# Shaping a nanobody against KhpA

The target is KhpA, an RNA-binding protein from Verrucomicrobiae. Its site joins a largely hydrophobic helical face to the edge of a β-sheet, with charged residues around the rim.

Target sequence: MQKYVEFVIKGLVENPDAMQIETEEKEGLTVFKVKLHPDDMGKVIGKQGNTINAIRGLLQAGSAKVNERCALEVTELEV

Starting nanobody: QVQLVESVGGLVQPGDSLRLSCAASGPTSKIFTMAWFRQVPGKEREFVSHIFRNGFTEYADSVEGRFTISRDSAKRTVYLQMNTLAPEDTAAYYCAASKKIPFDPDHEEFYDSWGQGTLVTVSS

Here is the predicted structure of the unmutated complex.
């Protein structure tokens, strides 16, 4: 899941080399913690939320396939 | 460190409108998301609405079309306009803030700061 999330988000942003990703696991929940360049925060939302909704759908499908709950958090890098 | 202060709620009749506000203070430049949650006594806190720094808004299905989230130009105050109120809307309403984009809006751990809550009662 982490490599998949990383690949998708890197394809959406203009500063992929600045992206950081960490994984936190607790009690059956896997949390992907992504930090993006400030200019890329809107890229993961998209117009009228189309991109964020697509990412939610991918997370939901992936969670079902691996039988594990997954969550995503995105923050700005401190630049 | 960010502090959130909600306006006073109230007691209203079914069909009435009420507007809540939440003023943020402290290091507010890092806030990306502001949100409203509500809690009926004895139940878990539930998502109502959020607004992102870029203006994108989302609503829980139970309030969509009746409630509107907005903010002032300084992005320090968020508002919740509640129209067509029903007894089911009776709850303590909480303002919340985060530096993160929530991909699961129901995820309370996502929020860094919370207000003390304000009671809204819609008579039955």
């Amino acid at each position: 899941m982490q490599k998949y999330v990383e690949f998708v988000i890197k394809g959406l942003v203009e500063n992929p080399d600045a992206m950081q990703i960490e994984t936190e696991e607790k009690e059956g929940l896997t949390v992907f913690k992504v930090k993006l360049h400030p200019d890329d925060m809107g890229k993961v939302i998209g117009k009228q939320g189309n991109t964020i909704n697509a990412i939610r759908g991918l997370l939901q499908a992936g969670s079902a396939k691996v039988n594990e709950r997954c969550a995503l958090e995105v923050t700005e890098l401190e630049v | 460190q960010v502090q959130l202060v909600e306006s006073v709620g109230g007691l209203v009749q079914p069909g009435d409108s009420l507007r809540l506000s939440c003023a943020a203070s402290g290091p507010t430049s890092k806030i990306f998301t502001m949100a409203w949650f509500r809690q009926v006594p004895g139940k878990e806190r539930e998502f109502v609405s959020h607004i992102f720094r870029n203006g994108f808004t989302e609503y829980a299905d139970s309030v969509e079309g009746r409630f509107t989230i907005s903010r002032d130009s300084a992005k320090r105050t968020v508002y919740l306009q509640m129209n067509t109120l029903a007894p089911e809307d009776t709850a303590a309403y909480y303002c919340a803030a985060s530096k993160k984009i929530p991909f699961d809006p129901d995820h309370e751990e996502f929020y860094d700061s919370w207000g003390q809550g304000t009671l809204v009662t819609v008579s039955s």

All structures and binding outcomes here are computational predictions, and none has been measured. Residues are numbered sequentially along each chain, without an antibody numbering scheme.

In the starting model, binder F32 in CDR1 and F52 and F56 in CDR2 gather around target I45. CDR3 runs along the target strand containing L72 to T75, with binder I101 and F103 reaching toward the helices. Binder R53 and E58 form salt bridges with target E76 and R56, respectively. Each mutant is built on the best design so far and compared with it.

## The strand edge and the helical face

What happens when CDR3 takes I101V and F103I?

The mutant is predicted to bind more weakly. Valine keeps the backbone hydrogen bond to target V74 but loses the packing against M41, I45 and V74. Isoleucine at binder 103 gives up target V44 and I55, while gaining packing on R56 and a backbone bond to L72. Lost hydrophobic contact may outweigh the gains here and farther along CDR3.

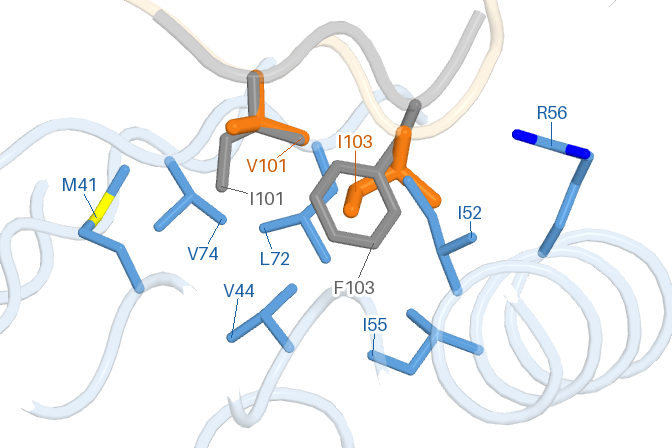
F103I and I101V near target M41, I52, L72 and V74, with old side chains gray, new ones orange and target residues blue. Here and below, any dashes link polar atoms that lie close in one sampled model; the text goes by what most predictions agree on, which may be fewer bonds.

How does F56T in CDR2 fare with K100M in CDR3?

It underperforms badly in silico, and no reliable binding position emerges. Binder F56 lies against target I45, Q48 and G49, while K100 pairs with target E73. Threonine offers less surface and methionine has no charge, but their effects cannot be separated.

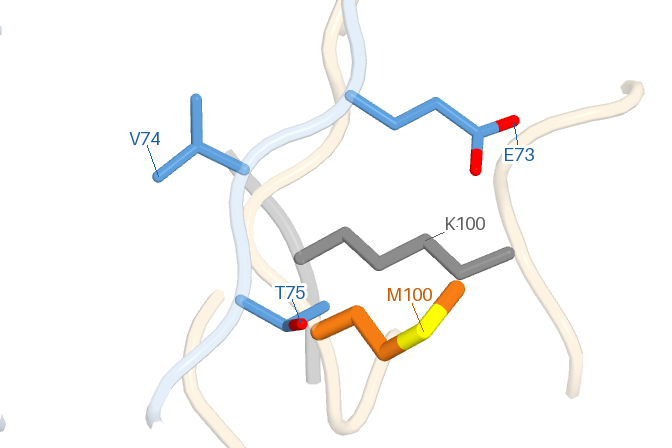
K100M laid onto the earlier design's pose, beside target E73, V74 and T75.

What do N54E in CDR2 and K99A in CDR3 do?

They are predicted to be severely damaging, leaving the nanobody's placement uncertain. Binder N54 only grazes target I45, and K99 only grazes target V74 and T75, so these contacts do not explain the loss.

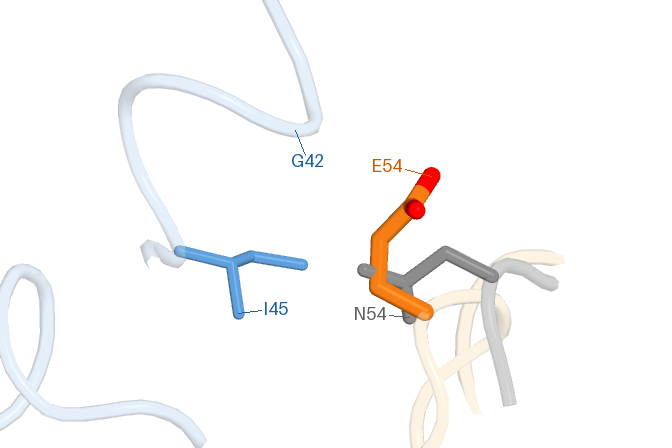
N54E beside target G42 and I45.

What follows from the arginine edits F56R and K99R?

Predicted binding is far weaker, with no dependable model of the complex. F56R replaces an aromatic ring with a charged group beside hydrophobic target I45, plausibly a poor match. K99R preserves the charge at a marginal contact, though it may contribute too.

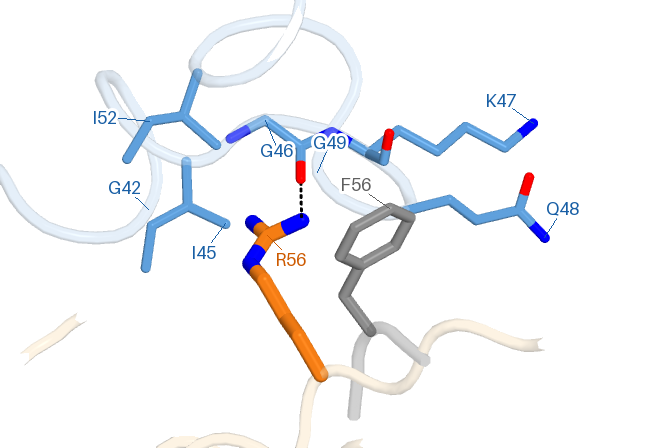
F56R near target I45, K47, Q48 and G49.

How does CDR3 respond to K99L with F103V?

This mutant underperforms by a wide margin in silico and cannot be placed with confidence. Binder F103 sits among target V44, I52, I55, L72 and V74, a hydrophobic pocket that valine would fill less fully. That alone may not account for the result, since K99L also removes a charge.

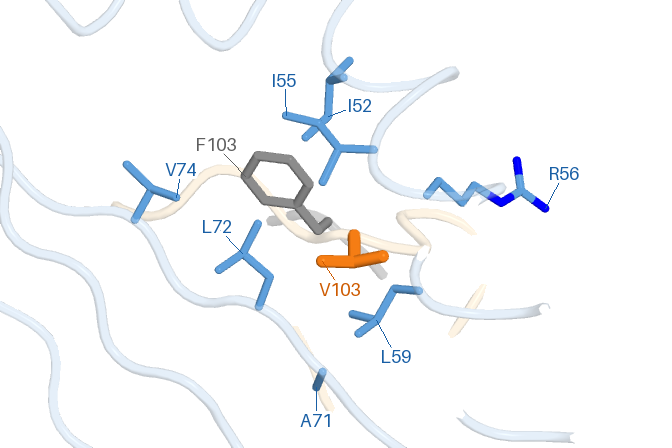
F103V among target I52, I55, R56, L72 and V74.

What about F52W, I101L and E109H together?

They are expected to weaken binding greatly, and the complex is unresolved. Binder F52 and I101 both press on target I45, where a larger ring or a differently branched chain might fit poorly. E109H also removes the CDR3 acid that pairs with target K26.

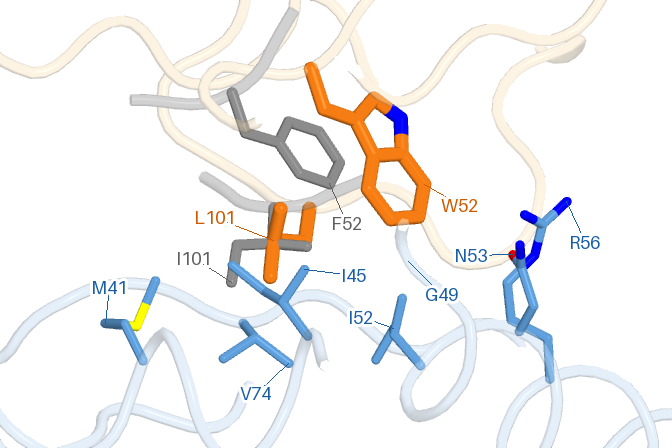
I101L and F52W near target M41, I45, I52 and V74.

## CDR1 and the flanks of the site

What comes of F32L in CDR1 and F110M in CDR3?

The pair is predicted to be damaging. Binder F32 rests on target M41 and I45, whereas leucine only skims M41 and V74, suggesting that it covers this patch less well. Binder M110 still contacts target E73, but the salt bridge from binder K100 to E73 disappears.

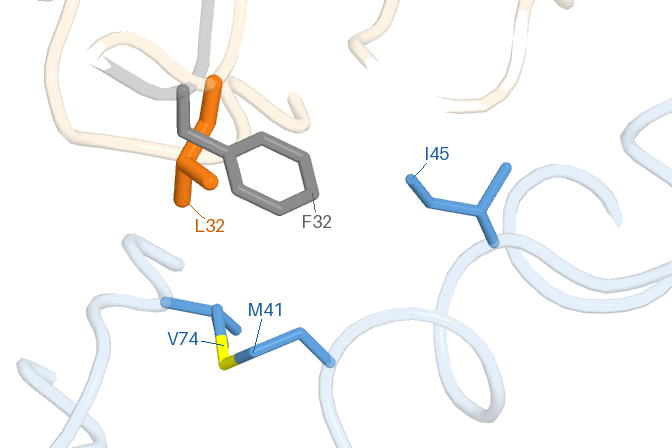
F32L beside target M41, I45 and V74.

How do F32A and F56M compare?

The mutant is predicted to bind much more weakly, with no trustworthy arrangement of the chains. Both edits remove a ring from around target I45. Alanine probably leaves the M41 and I45 patch exposed, though methionine's share of the loss is unknown.

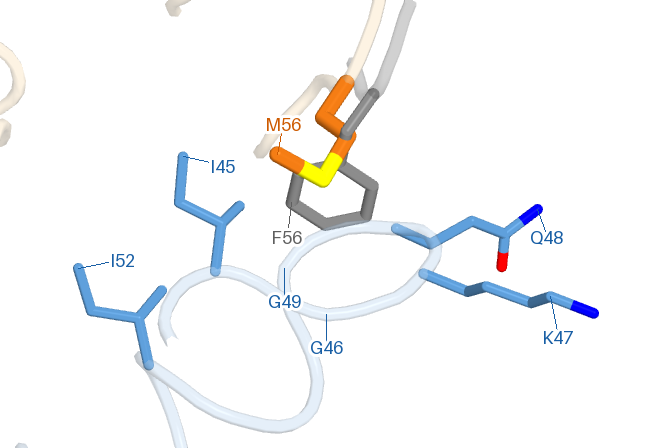
F56M near target I45, Q48 and G49.

What is the effect of F56W with the CDR3 edits P105L and F110K?

The combination is predicted to be highly damaging, and its binding geometry is uncertain. Tryptophan may crowd the target loop at Q48 and G49, while losing proline could loosen CDR3. Lysine might in principle pair with target E73, which binder F110 contacts, but no reliable model shows this.

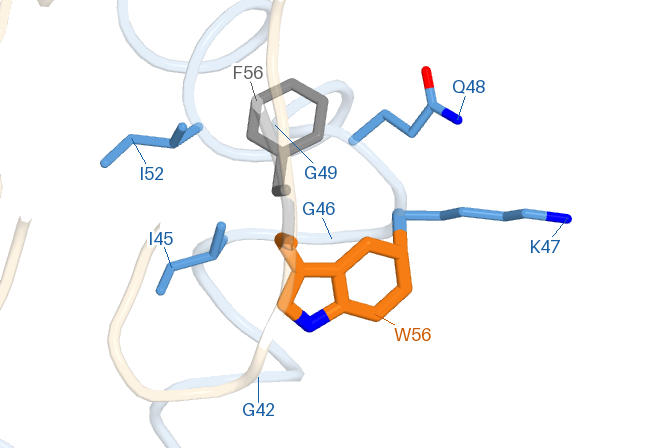
F56W beside target I45 and the loop from G46 to G49.

Do K30R in CDR1 and E109D in CDR3 make a difference?

They are predicted to be tolerated, with about the same result, and are not kept. Where binder K30 only brushes target E78, arginine packs against it, forms a salt bridge with E76 and hydrogen bonds to the L77 backbone. The shorter binder D109 loses the salt bridge to target K26, so gain and loss may cancel.

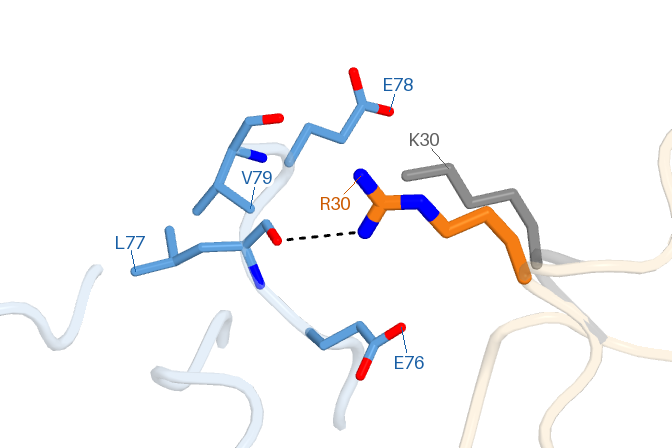
K30R beside target E76, L77 and E78.

What happens with F32W in CDR1 and H107Y in CDR3?

The mutant is predicted to bind more tightly, and both edits carry forward. Tryptophan keeps the packing on target M41 and I45 and reaches E76, to which its ring NH can donate a hydrogen bond. Tyrosine settles against target L29, which histidine hardly reaches. Either could supply the gain, which comes despite binder I101 losing its packing on target V74.

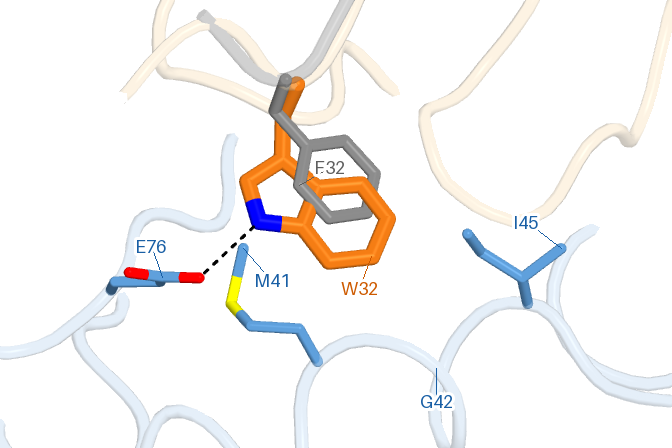
F32W among target M41, G42, I45 and E76.

## CDR3 along the strand

How do K99D, F103V and F110L fare on this background?

They are predicted to be roughly neutral and are not retained. Binder V103 loses target V44, I52 and V74 but keeps its backbone bonds to R56 and L72. Binder L110 lies on target V31 and A71, perhaps offsetting that loss and the broken salt bridges to target E73 and K26. The cost of F103V thus seems to depend on the accompanying residues.

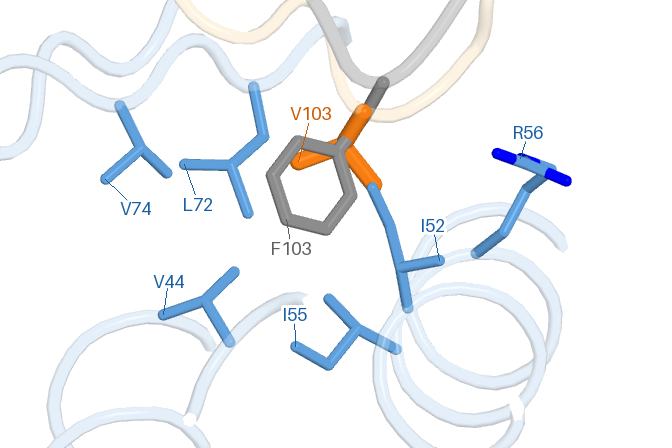
F103V near target V44, I52, I55, R56 and L72.

What if adjacent residues change through K100R, I101S and P102D?

Computed binding is far weaker, and the nanobody finds no convincing position. Serine removes the hydrophobic side chain lying on target M41 and I45, and aspartate replaces a proline that may shape the loop. These seem likelier causes than arginine, which keeps a positive charge available for target E73.

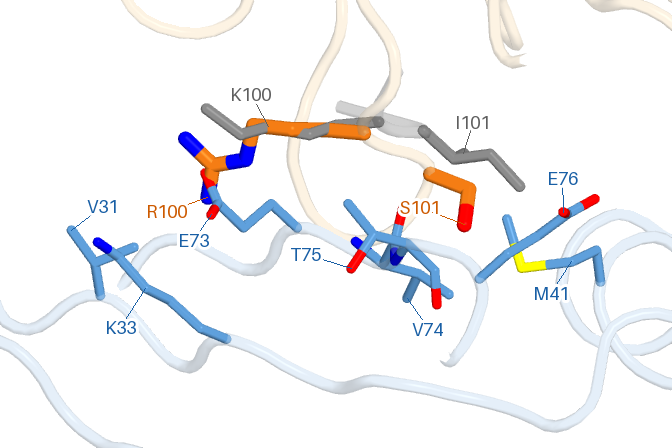
I101S and K100R laid onto the earlier design's pose, near target M41, E73, V74 and T75.

Where do N54D and I101V lead?

The mutant underperforms the best design so far in silico. Valine holds target I45 and the backbone bond to V74 but again loses M41, suggesting that isoleucine's extra carbon matters. Binder D54 brings a charge against hydrophobic target I45, another possible cost. A new salt bridge from binder K99 to target E78 does not rescue the pair.

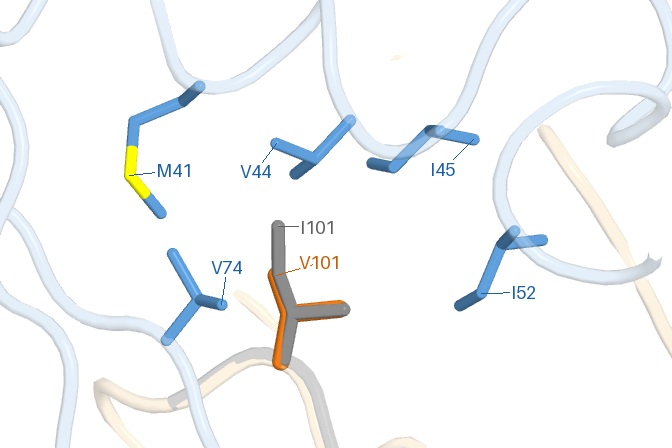
I101V near target M41, I45 and V74.

## Around target I45 and across the sheet

What does F56V do alongside D104Q in CDR3?

The pair is predicted to be advantageous and joins the best design so far. Valine retains target I45 and Q48 while releasing G49. Binder D104 has no lasting contact, but glutamine packs against target A71 and hydrogen bonds to the L72 backbone. This added grip on the strand may explain the gain, though neither edit is tested alone. Binder K100 loses its salt bridge to target E73, which therefore appears dispensable.

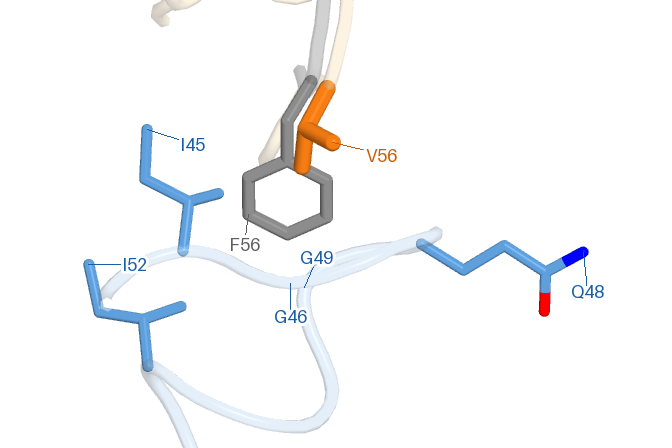
F56V beside target I45, Q48 and G49.

How do N54I, Y107L and E109L affect the design?

The mutant outperforms the best design so far in silico and replaces it. Binder N54 by now packs against target I45, and isoleucine makes that contact hydrophobic on both sides. Binder L107 loosens the contact with target L29 and A71, and L109 gives up the salt bridge to target K26. N54I is a plausible source of the gain, but it is not isolated.

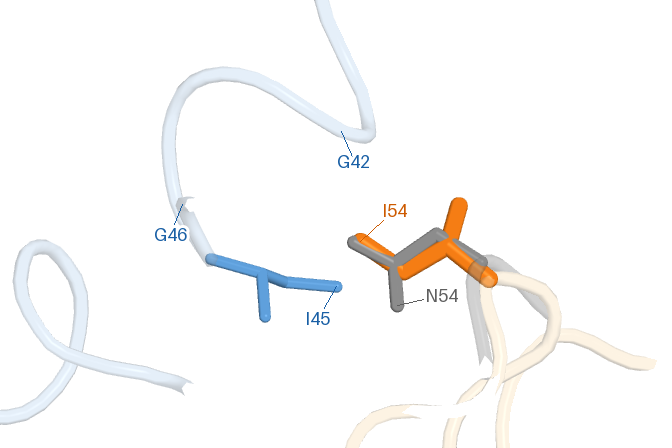
N54I beside target G42, I45 and G46.

What results from W32F with P105A?

Binding is predicted to weaken. Phenylalanine still covers target M41 and I45 but cannot hydrogen bond to E76. Alanine loses proline's faint contact with target R56, and binder F103 also stops packing there, which could reflect a shift in CDR3.

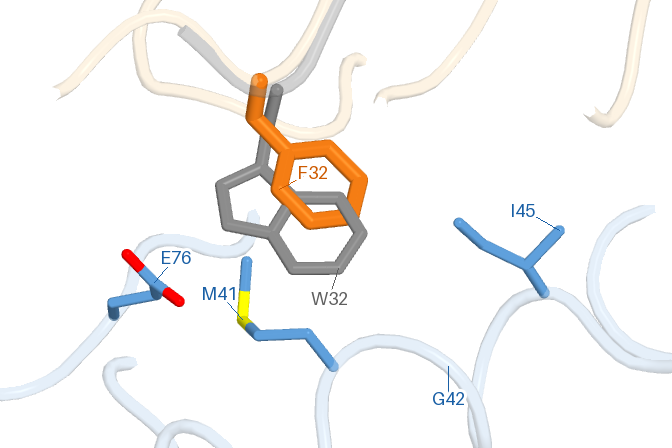
W32F near target M41, I45 and E76.

And I54M with P105L?

This mutant underperforms in silico, although both side chains gain contact: methionine adds target G42 to I45, and leucine lies against target R56. Elsewhere, binder F103 loses its packing on R56, and binder F110 leaves target V31 and A71. Replacing the proline may disturb the rest of the loop.

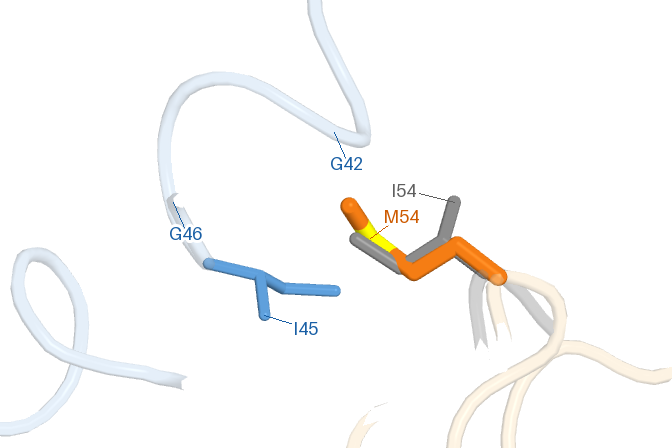
I54M beside target G42, I45 and G46.

How does CDR2 take F52L and I54Y?

The edits are predicted to be damaging. Both new side chains touch target I45, but leucine no longer reaches target I52. Binder R53, between them, loses its salt bridge to target E76, while binder V56 gains target G49, suggesting that the loop sits differently.

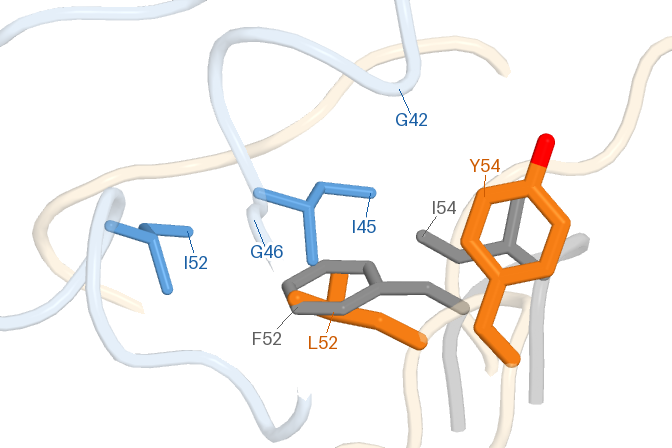
F52L and I54Y near target G42, I45 and I52.

## The whole interface

The best design overall carries F32W, N54I, F56V, D104Q, H107L and E109L. It is predicted to bind far more tightly than the starting nanobody, with a confidently modelled interface.

Its sequence: QVQLVESVGGLVQPGDSLRLSCAASGPTSKIWTMAWFRQVPGKEREFVSHIFRIGVTEYADSVEGRFTISRDSAKRTVYLQMNTLAPEDTAAYYCAASKKIPFQPDLELFYDSWGQGTLVTVSS

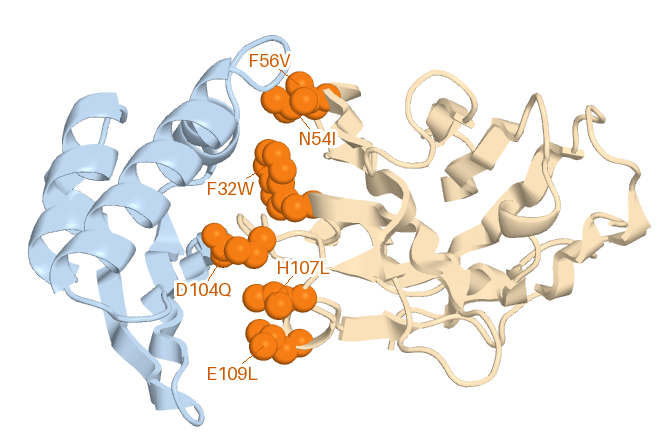
The final complex, with the target pale blue, the binder pale orange and side chains that differ from the start shown as orange spheres.

The predictions favor a hydrophobic collar around target I45 and its neighbors M41 and I52. On the binder, that means tryptophan at 32, which also bonds to target E76, phenylalanine at 52, isoleucine at 54 and 101, and a compact valine at 56. Because every mutant combines edits, these individual preferences are inferences.

Along the strand, the models favor backbone pairing from binder I101 and F103 to target V74 and L72, supported by a hydrogen-bonding glutamine at 104. Binder positions 103 and 110 suit hydrophobic side chains, with smaller ones tolerated in one combination. Binder R53 and E58 keep their salt bridges to target E76 and R56, though neither is tested by an edit, while the bridges to target K26 and E73 appear optional.

The predictions argue against shrinking binder 32 or 101, putting an acid at 54, or replacing F52, K100 or the prolines at 102 and 105. They favor added contact that leaves the collar and the strand pairing in place.